# Designing a minibinder for a bacterial glycosyltransferase

Target glycosyltransferase sequence: MRLSIVTTMYMSEPYVLEFYRRARAAADKITPDVEIIFVDDGSPDAALQQAVSLLDSDPCVRVIQLSRNFGHHKAMMTGLAHAMNRPGES

Starting binder sequence: QSLYPYVGLIINGKIREFEVDEDGNVTVKNHRPLSKSEQELIREMLRLHEKFGIPILIVIEEDNQ

The predicted pose of the binder on its target:
Amino acid sequence: MRLSIVTTMYMSEPYVLEFYRRARAAADKITPDVEIIFVDDGSPDAALQQAVSLLDSDPCVRVIQLSRNFGHHKAMMTGLAHAMNRPGES
Amino acid sequence: QSLYPYVGLIINGKIREFEVDEDGNVTVKNHRPLSKSEQELIREMLRLHEKFGIPILIVIEEDNQ
Repeated sequence: MRLSIVTTMYMSEPYVLEFYRRARAAADKITPDVEIIFVDDGSPDAALQQAVSLLDSDPCVRVIQLSRNFGHHKAMMTGLAHAMNRPGES
Repeated sequence: QSLYPYVGLIINGKIREFEVDEDGNVTVKNHRPLSKSEQELIREMLRLHEKFGIPILIVIEEDNQ
């Protein structure tokens, strides 16, 4: 079983670490094959930097950076496409 | 309910409807019963979504298709 959890970041600096901690803990009880995917929807705050810092400590974390704010729907669809179609690996 | 905030469930490439009852039990329409840990994941994502107003997708690919 593979489990991917996708969320977006826009004006969401206070949420990134709490989301990661709670999502990772809950997912670990289900399967070892976990991805946590943060889609940066052009956030002007430190949310991207916080998510990037998790990459150094957790190989299950993915960060997708969008070129600008496109809105939550398109950001979520981008993260979903990544979860369903891993680049270079399948 | 709008896309923002939003919690969605996708299992084996298909969008799945789920319901949460008054006691917090989670059932997925036309799917096997969820384990306690699977139900807790969905409840936890709903709580995060309620707290922060940020959309969340849960994507599951099961081995026994």

Every structure and mutation effect described here comes from prediction, with nothing measured.

## Trial 1

Problem: What do S37→D and P55→L do to the starting binder?

Solution: The modelled interface holds level, so the starting design remains the current lead. D37 touches the target's K29, as serine did. L55 keeps the backbone hydrogen bond to the target's T7 and the contact with H72, but loses M76.

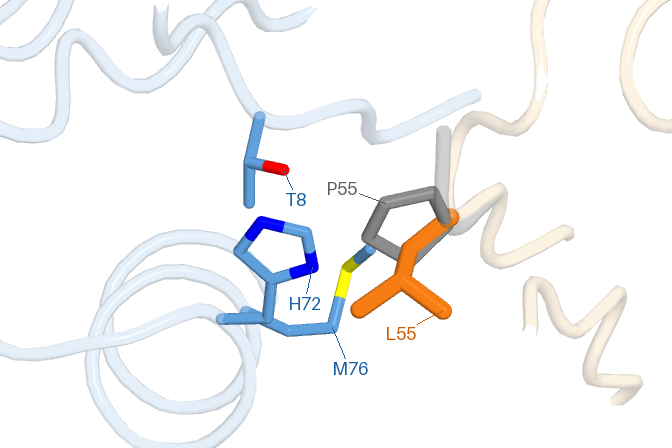
P55→L beside target T8, H72 and M76, with the old side chain gray, the new one orange and target residues blue. Only one of the repeated predictions is pictured each time, with dashes for its possible hydrogen bonds; only those that persist from model to model count as bonds in the text.

## Trial 2

Problem: How does the binder fare with Y4→L, E44→Q, P55→V and I60→E?

Solution: It underperforms in silico and is dropped. On the binder's helix, neutral Q44 has only a hydrogen bond to the target's R22, where glutamate made a salt bridge. V55 leaves target T7, H72 and M76 for F19, and the pose shifts. Either loss could contribute.

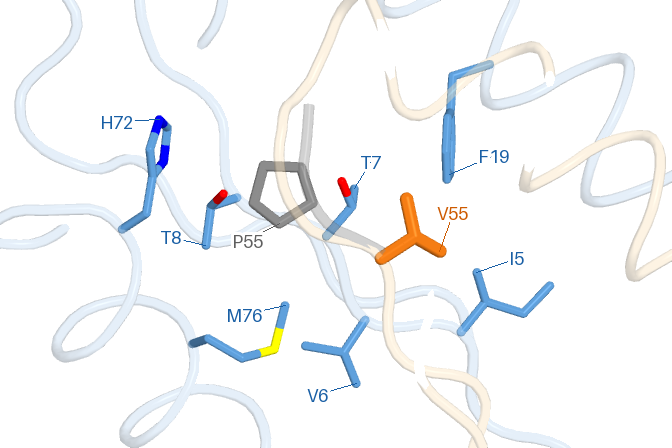
P55→V with target T7, F19, H72 and M76.

## Trial 3

Problem: What follows from K51→R and E62→A?

Solution: The variant scores about level with the current lead, which stays. Arginine preserves the salt bridge to the target's E18, along with the like charge near its R22. A62 merely grazes target M1.

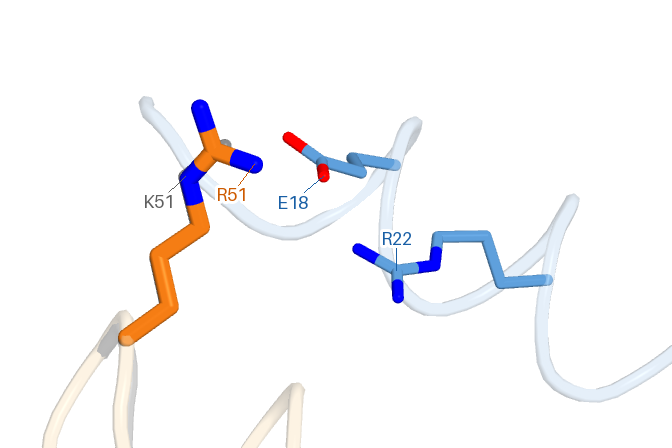
K51→R with target E18 and R22.

## Trial 4

Problem: What happens with Y6→G, S37→D, F52→M and E61→K?

Solution: The modelled interface improves, and this becomes the current lead. Flexible M52 keeps target Y15 and E18 while also reaching F19. On the binder's pairing strand, K61 retains backbone bonding to target R2 and adds a salt bridge to E89. Both may help, though neither is tested alone.

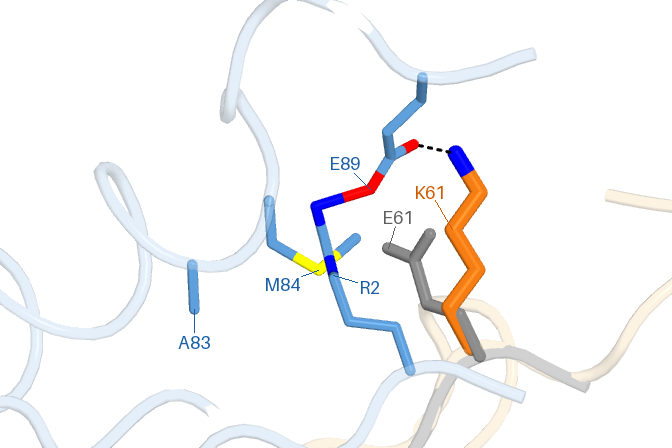
E61→K with target R2, A83, M84 and E89.

## Trial 5

Problem: How do G8→P, P55→L, L57→A and E62→D affect the design?

Solution: Together they outperform the current lead in silico and are carried forward. L55 touches target H72 and M76. The smaller A57 keeps its backbone pairing with target V6 but loses L80 in this model, while D62 settles against M1. These contacts do not clearly explain the gain, and P55→L brought none in trial 1.

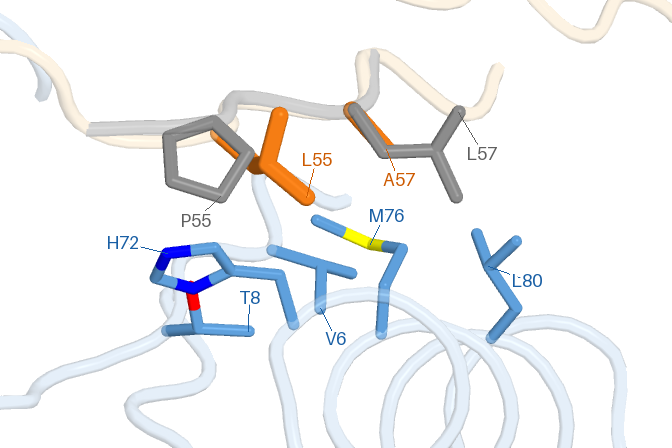
P55→L and L57→A with target V6, H72, M76 and L80.

## Trial 6

Problem: What is the effect of I15→E and E22→K?

Solution: The modelled interface is essentially unchanged, and neither is kept. Both sit in binder loops without lasting target contact, which may be why altering their charges matters little.

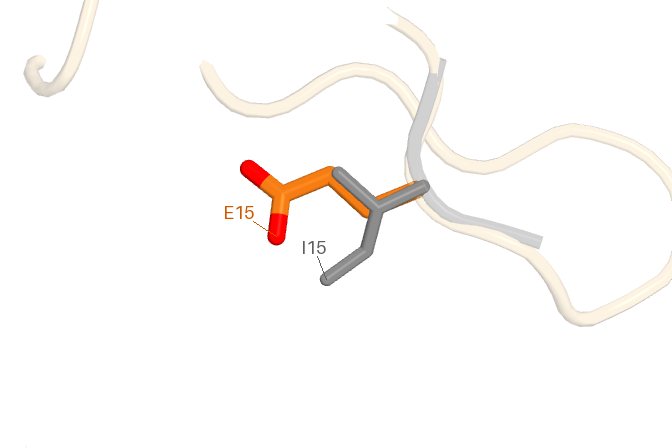
I15→E, with no target residue near enough to draw.

## Trial 7

Problem: What if I15→E is paired with E17→P?

Solution: This pair ties with the current lead, which stays. Proline restricts the backbone, but binder loop position 17 has no steady contact with the target before or after.

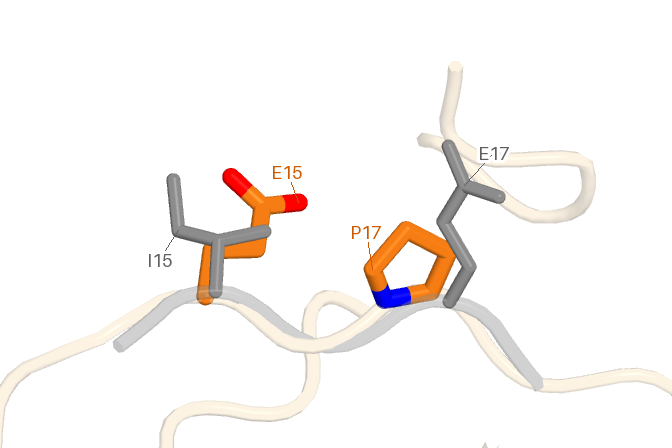
I15→E and E17→P, with no target residue in drawing range.

## Trial 8

Problem: How does I15→E do alongside H31→S?

Solution: The variant scores above the current lead and replaces it. Neither loop residue steadily touches the target, although the binder's D63 regains a hydrogen bond to the backbone of target M1. The earlier ties with I15→E hint at H31→S or the combination, but the mechanism is unclear.

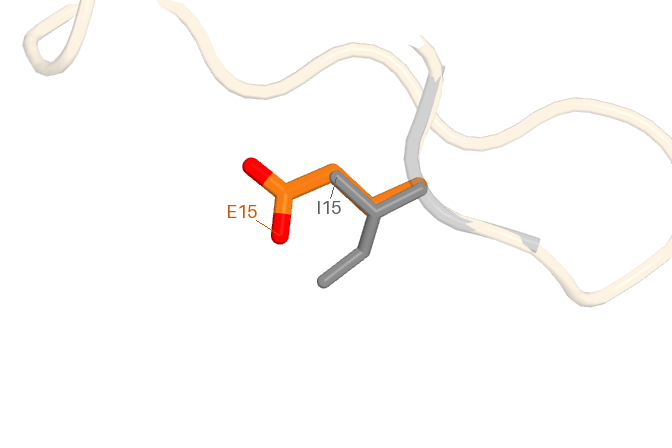
I15→E, too far from the target for any of its residues to appear.

## Trial 9

Problem: What comes of L55→E, V59→W, I60→K and K61→L?

Solution: The modelled interface deteriorates sharply, so all are discarded. E55 loses target M76, a nonpolar neighbor poorly suited to a charge. W59 reaches more of the target, including L80 and M84, and K60 brings a charge against L3. Extra contacts may not compensate for crowding or for shielding charges from water.

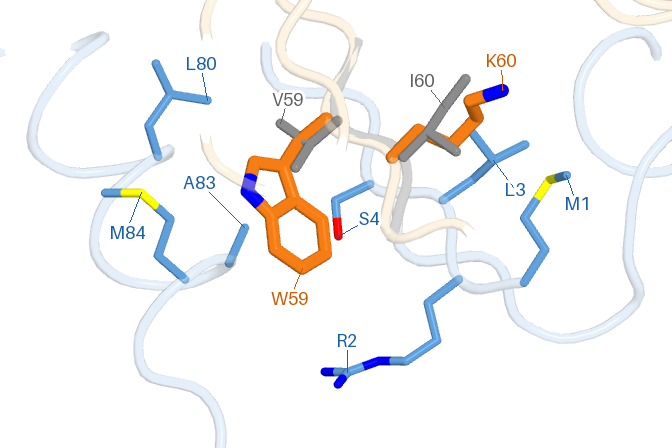
V59→W and I60→K with target M1, L3, S4, L80 and M84.

## Trial 10

Problem: Where do K51→R and I58→E leave the binder?

Solution: They leave it far below the current lead in silico and are dropped. The pose shifts, R51 trades the salt bridge with target E18 for contact with Y15, and binder L55 loses its bond to target T7. Since K51→R was tolerated in trial 3, the likelier cause is the new charge at strand position 58, formerly beside target L3 and S4.

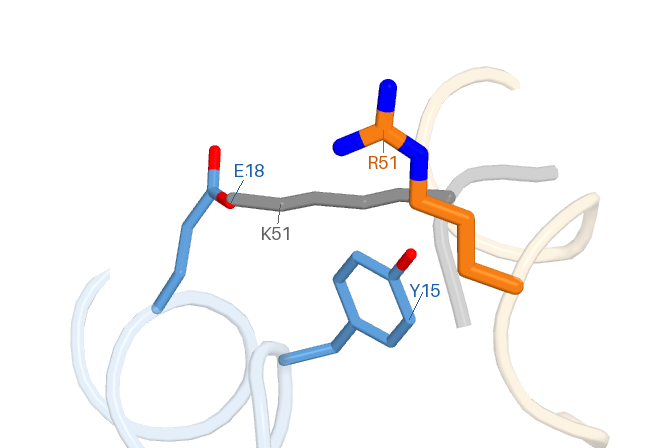
K51→R with target Y15 and E18, the old binder overlaid on the new pose.

## Trial 11

Problem: What do E38→L, L41→M, I54→A and I56→V produce?

Solution: The variant underperforms in silico and is set aside. L38 only brushes target I30, while M41 exchanges L3 for I5 and A27. A54 no longer reaches target F19, though V56 still does. Thinner packing around that aromatic ring is one possible cause.

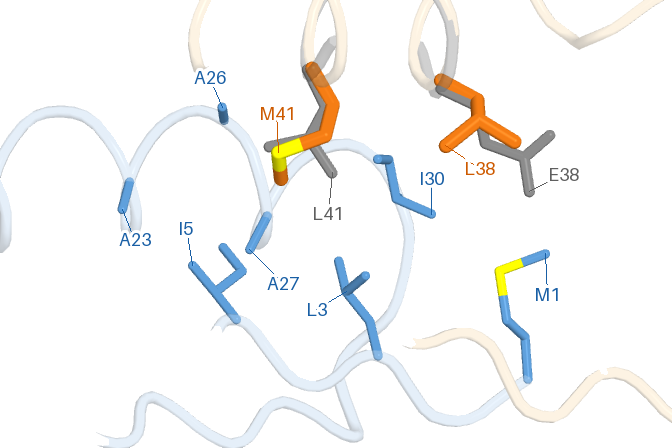
L41→M and E38→L with target L3, I5, A26, A27 and I30.

## Trial 12

Problem: How does the design respond to M45→A and D62→M?

Solution: Its modelled interface deteriorates, and the current lead stands. M45 reached from the binder's helix to the target's A23, whereas alanine makes no lasting contact. M62 gains packing against target M1, but that apparently cannot offset the probable gap.

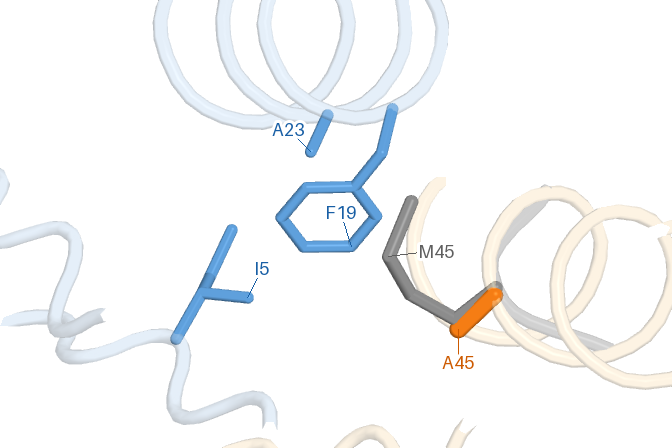
M45→A with target I5, F19 and A23.

## Trial 13

Problem: What results from R32→T and L48→M?

Solution: The pair scores below the current lead and is not kept. T32 gives up a faint contact with target M1. M48 keeps target F19 and R22 and adds E18, but the binder's M52 loses F19. Leucine may fit better among these neighbors, though the mutations are not separated.

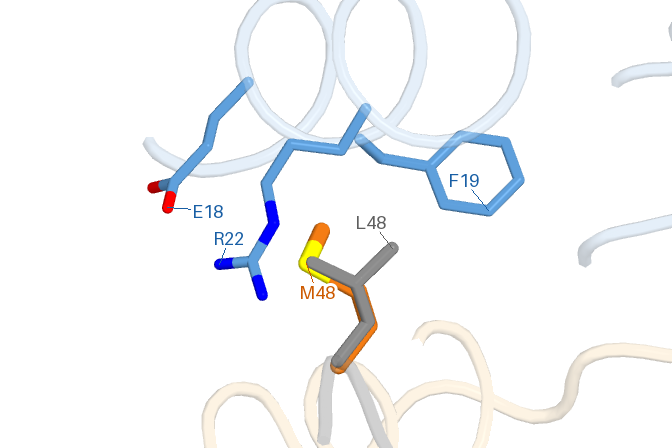
L48→M with target E18, F19 and R22.

## Trial 14

Problem: What happens under R32→K, L48→V, A57→W and V59→N?

Solution: The modelled interface deteriorates greatly, leaving the current lead in place. Shorter V48 loses target F19, and polar N59 loses A83. W57 touches the same target residues as alanine, V6, M76 and L80, with far more bulk. Backbone pairing survives at 57 and 59, suggesting that side-chain fit is at fault.

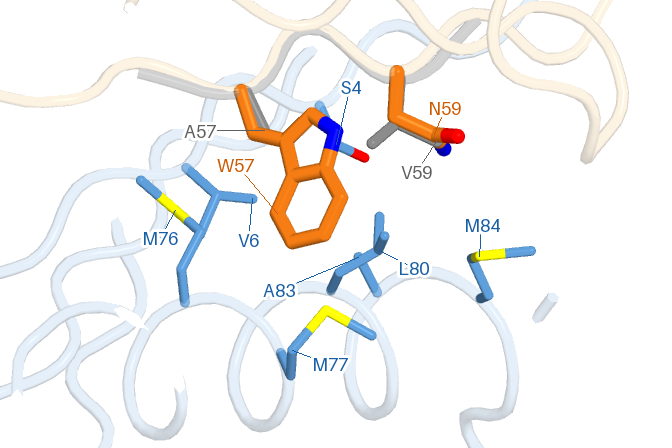
A57→W and V59→N with target S4, V6, M76, L80 and A83.

## Trial 15

Problem: How do L41→R, L48→I, I56→E and D63→N perform?

Solution: They score far below the current lead and are discarded. The model cannot place the binder reliably, so new contacts are unknown. L41 had lain against target L3, A26 and I30, and I56 against F19. Putting charges into both nonpolar sites is a plausible cause.

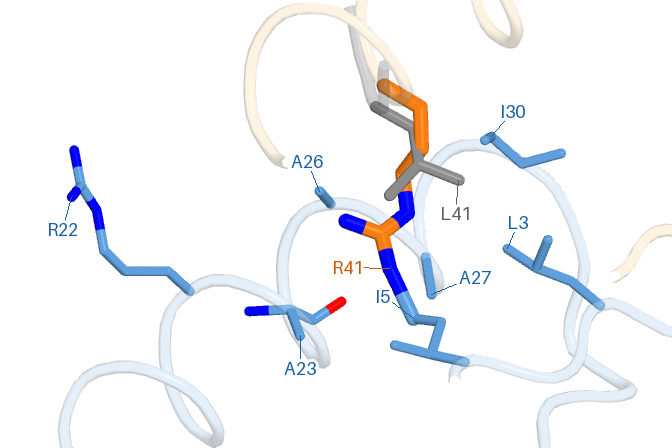
L41→R with target L3, I5, A26 and I30.

## Trial 16

Problem: What do I10→V and I56→V do?

Solution: The modelled interface holds steady, and the current lead is retained. V10 still meets target M84, and V56 still meets F19. Each loses one carbon but stays branched and nonpolar, which seems sufficient. This also makes I56→V a less likely cause of the decline in trial 11.

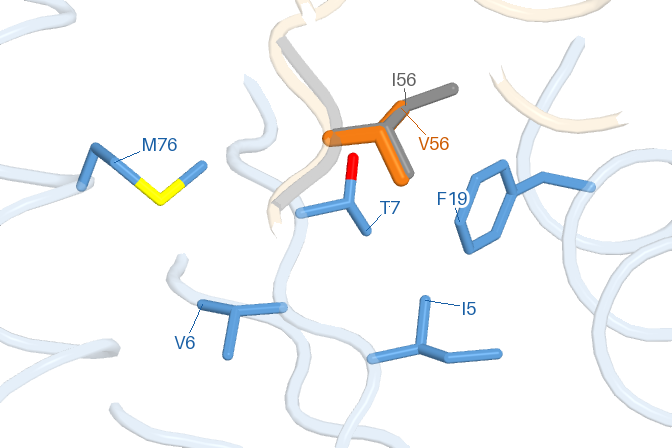
I56→V with target I5, V6, T7, F19 and M76.

## Trial 17

Problem: What is the outcome of E44→Y, M52→R, L55→Q and K61→D?

Solution: The set underperforms in silico and is dropped. Y44 forfeits the salt bridge to target R22. R52 forms one with target E18, but binder K51 loses its own, so there is probably little net gain. R52 also leaves target F19 and Q55 leaves M76, reducing nonpolar packing.

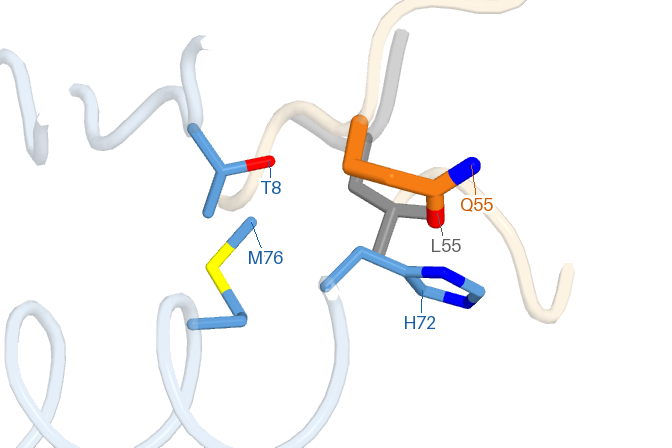
L55→Q with target T8, H72 and M76.

## Trial 18

Problem: What follows from M52→L, I56→H, I58→Y and K61→W?

Solution: The variant falls far below the current lead in silico and is not adopted. The binder's strand slips by one residue: H56 takes over the bond to target T7 from L55, and Y58 takes the pairing with V6 from A57. Positions 52 and 56 both lose target F19. The changed register probably presents ill-suited side chains to the target.

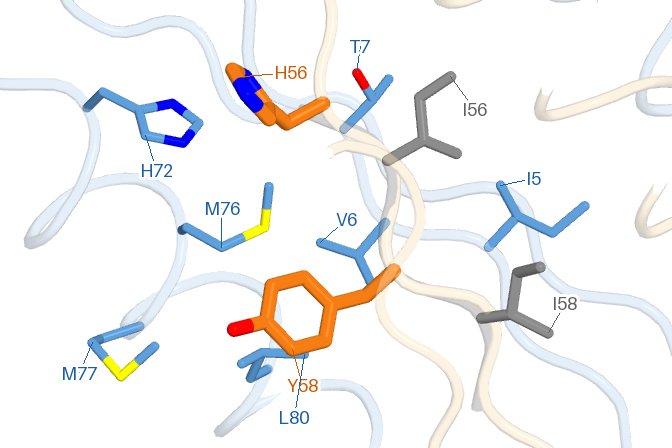
I56→H and I58→Y with target V6, T7, H72, M76 and L80.

## The final design

The best design comes from trial 8 and also carries the mutations of trials 4 and 5. It scores far above the start, with a confidently predicted interface.

Final binder sequence: QSLYPGVPLIINGKEREFEVDEDGNVTVKNSRPLSKDEQELIREMLRLHEKMGILIAIVIKDDNQ

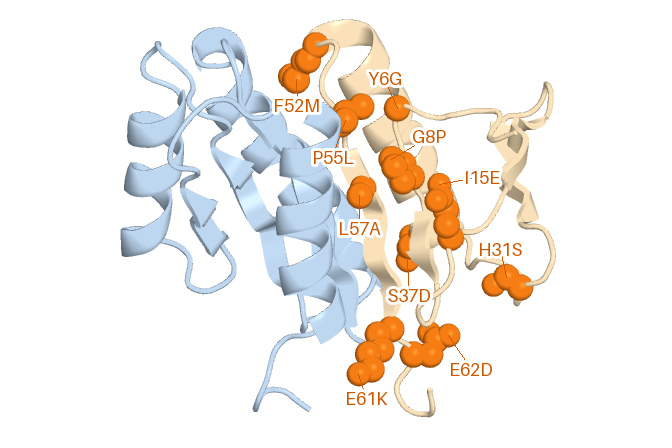
The final complex, with the target pale blue, the binder pale orange and side chains changed from the start as orange spheres.

## What this target wants

The predictions favor a binder strand paired along the target's own, with backbone bonds from binder positions 55, 57, 59 and 61 to target T7, V6, S4 and R2. The favored side chains are nonpolar and modest in size: leucine at 55, alanine at 57 and valine at 59, facing the target helix that bears H72, M76, L80 and A83. Isoleucine or valine suits 56, against target F19, and isoleucine is worth keeping at 54 and 58.

On the binder's helix, the predictions favor nonpolar L41, M45, L48 and M52, covering the target surface from Y15 and F19 to A23, A26 and I30. Beside them, binder E44 pairs with target R22, and lysine or arginine at 51 can pair with target E18.

They disfavor charges at binder positions 41, 56 and 58, large aromatics at 57 to 59, and shortening 45 or 48. These mutations all came in groups, so each warning is an inference.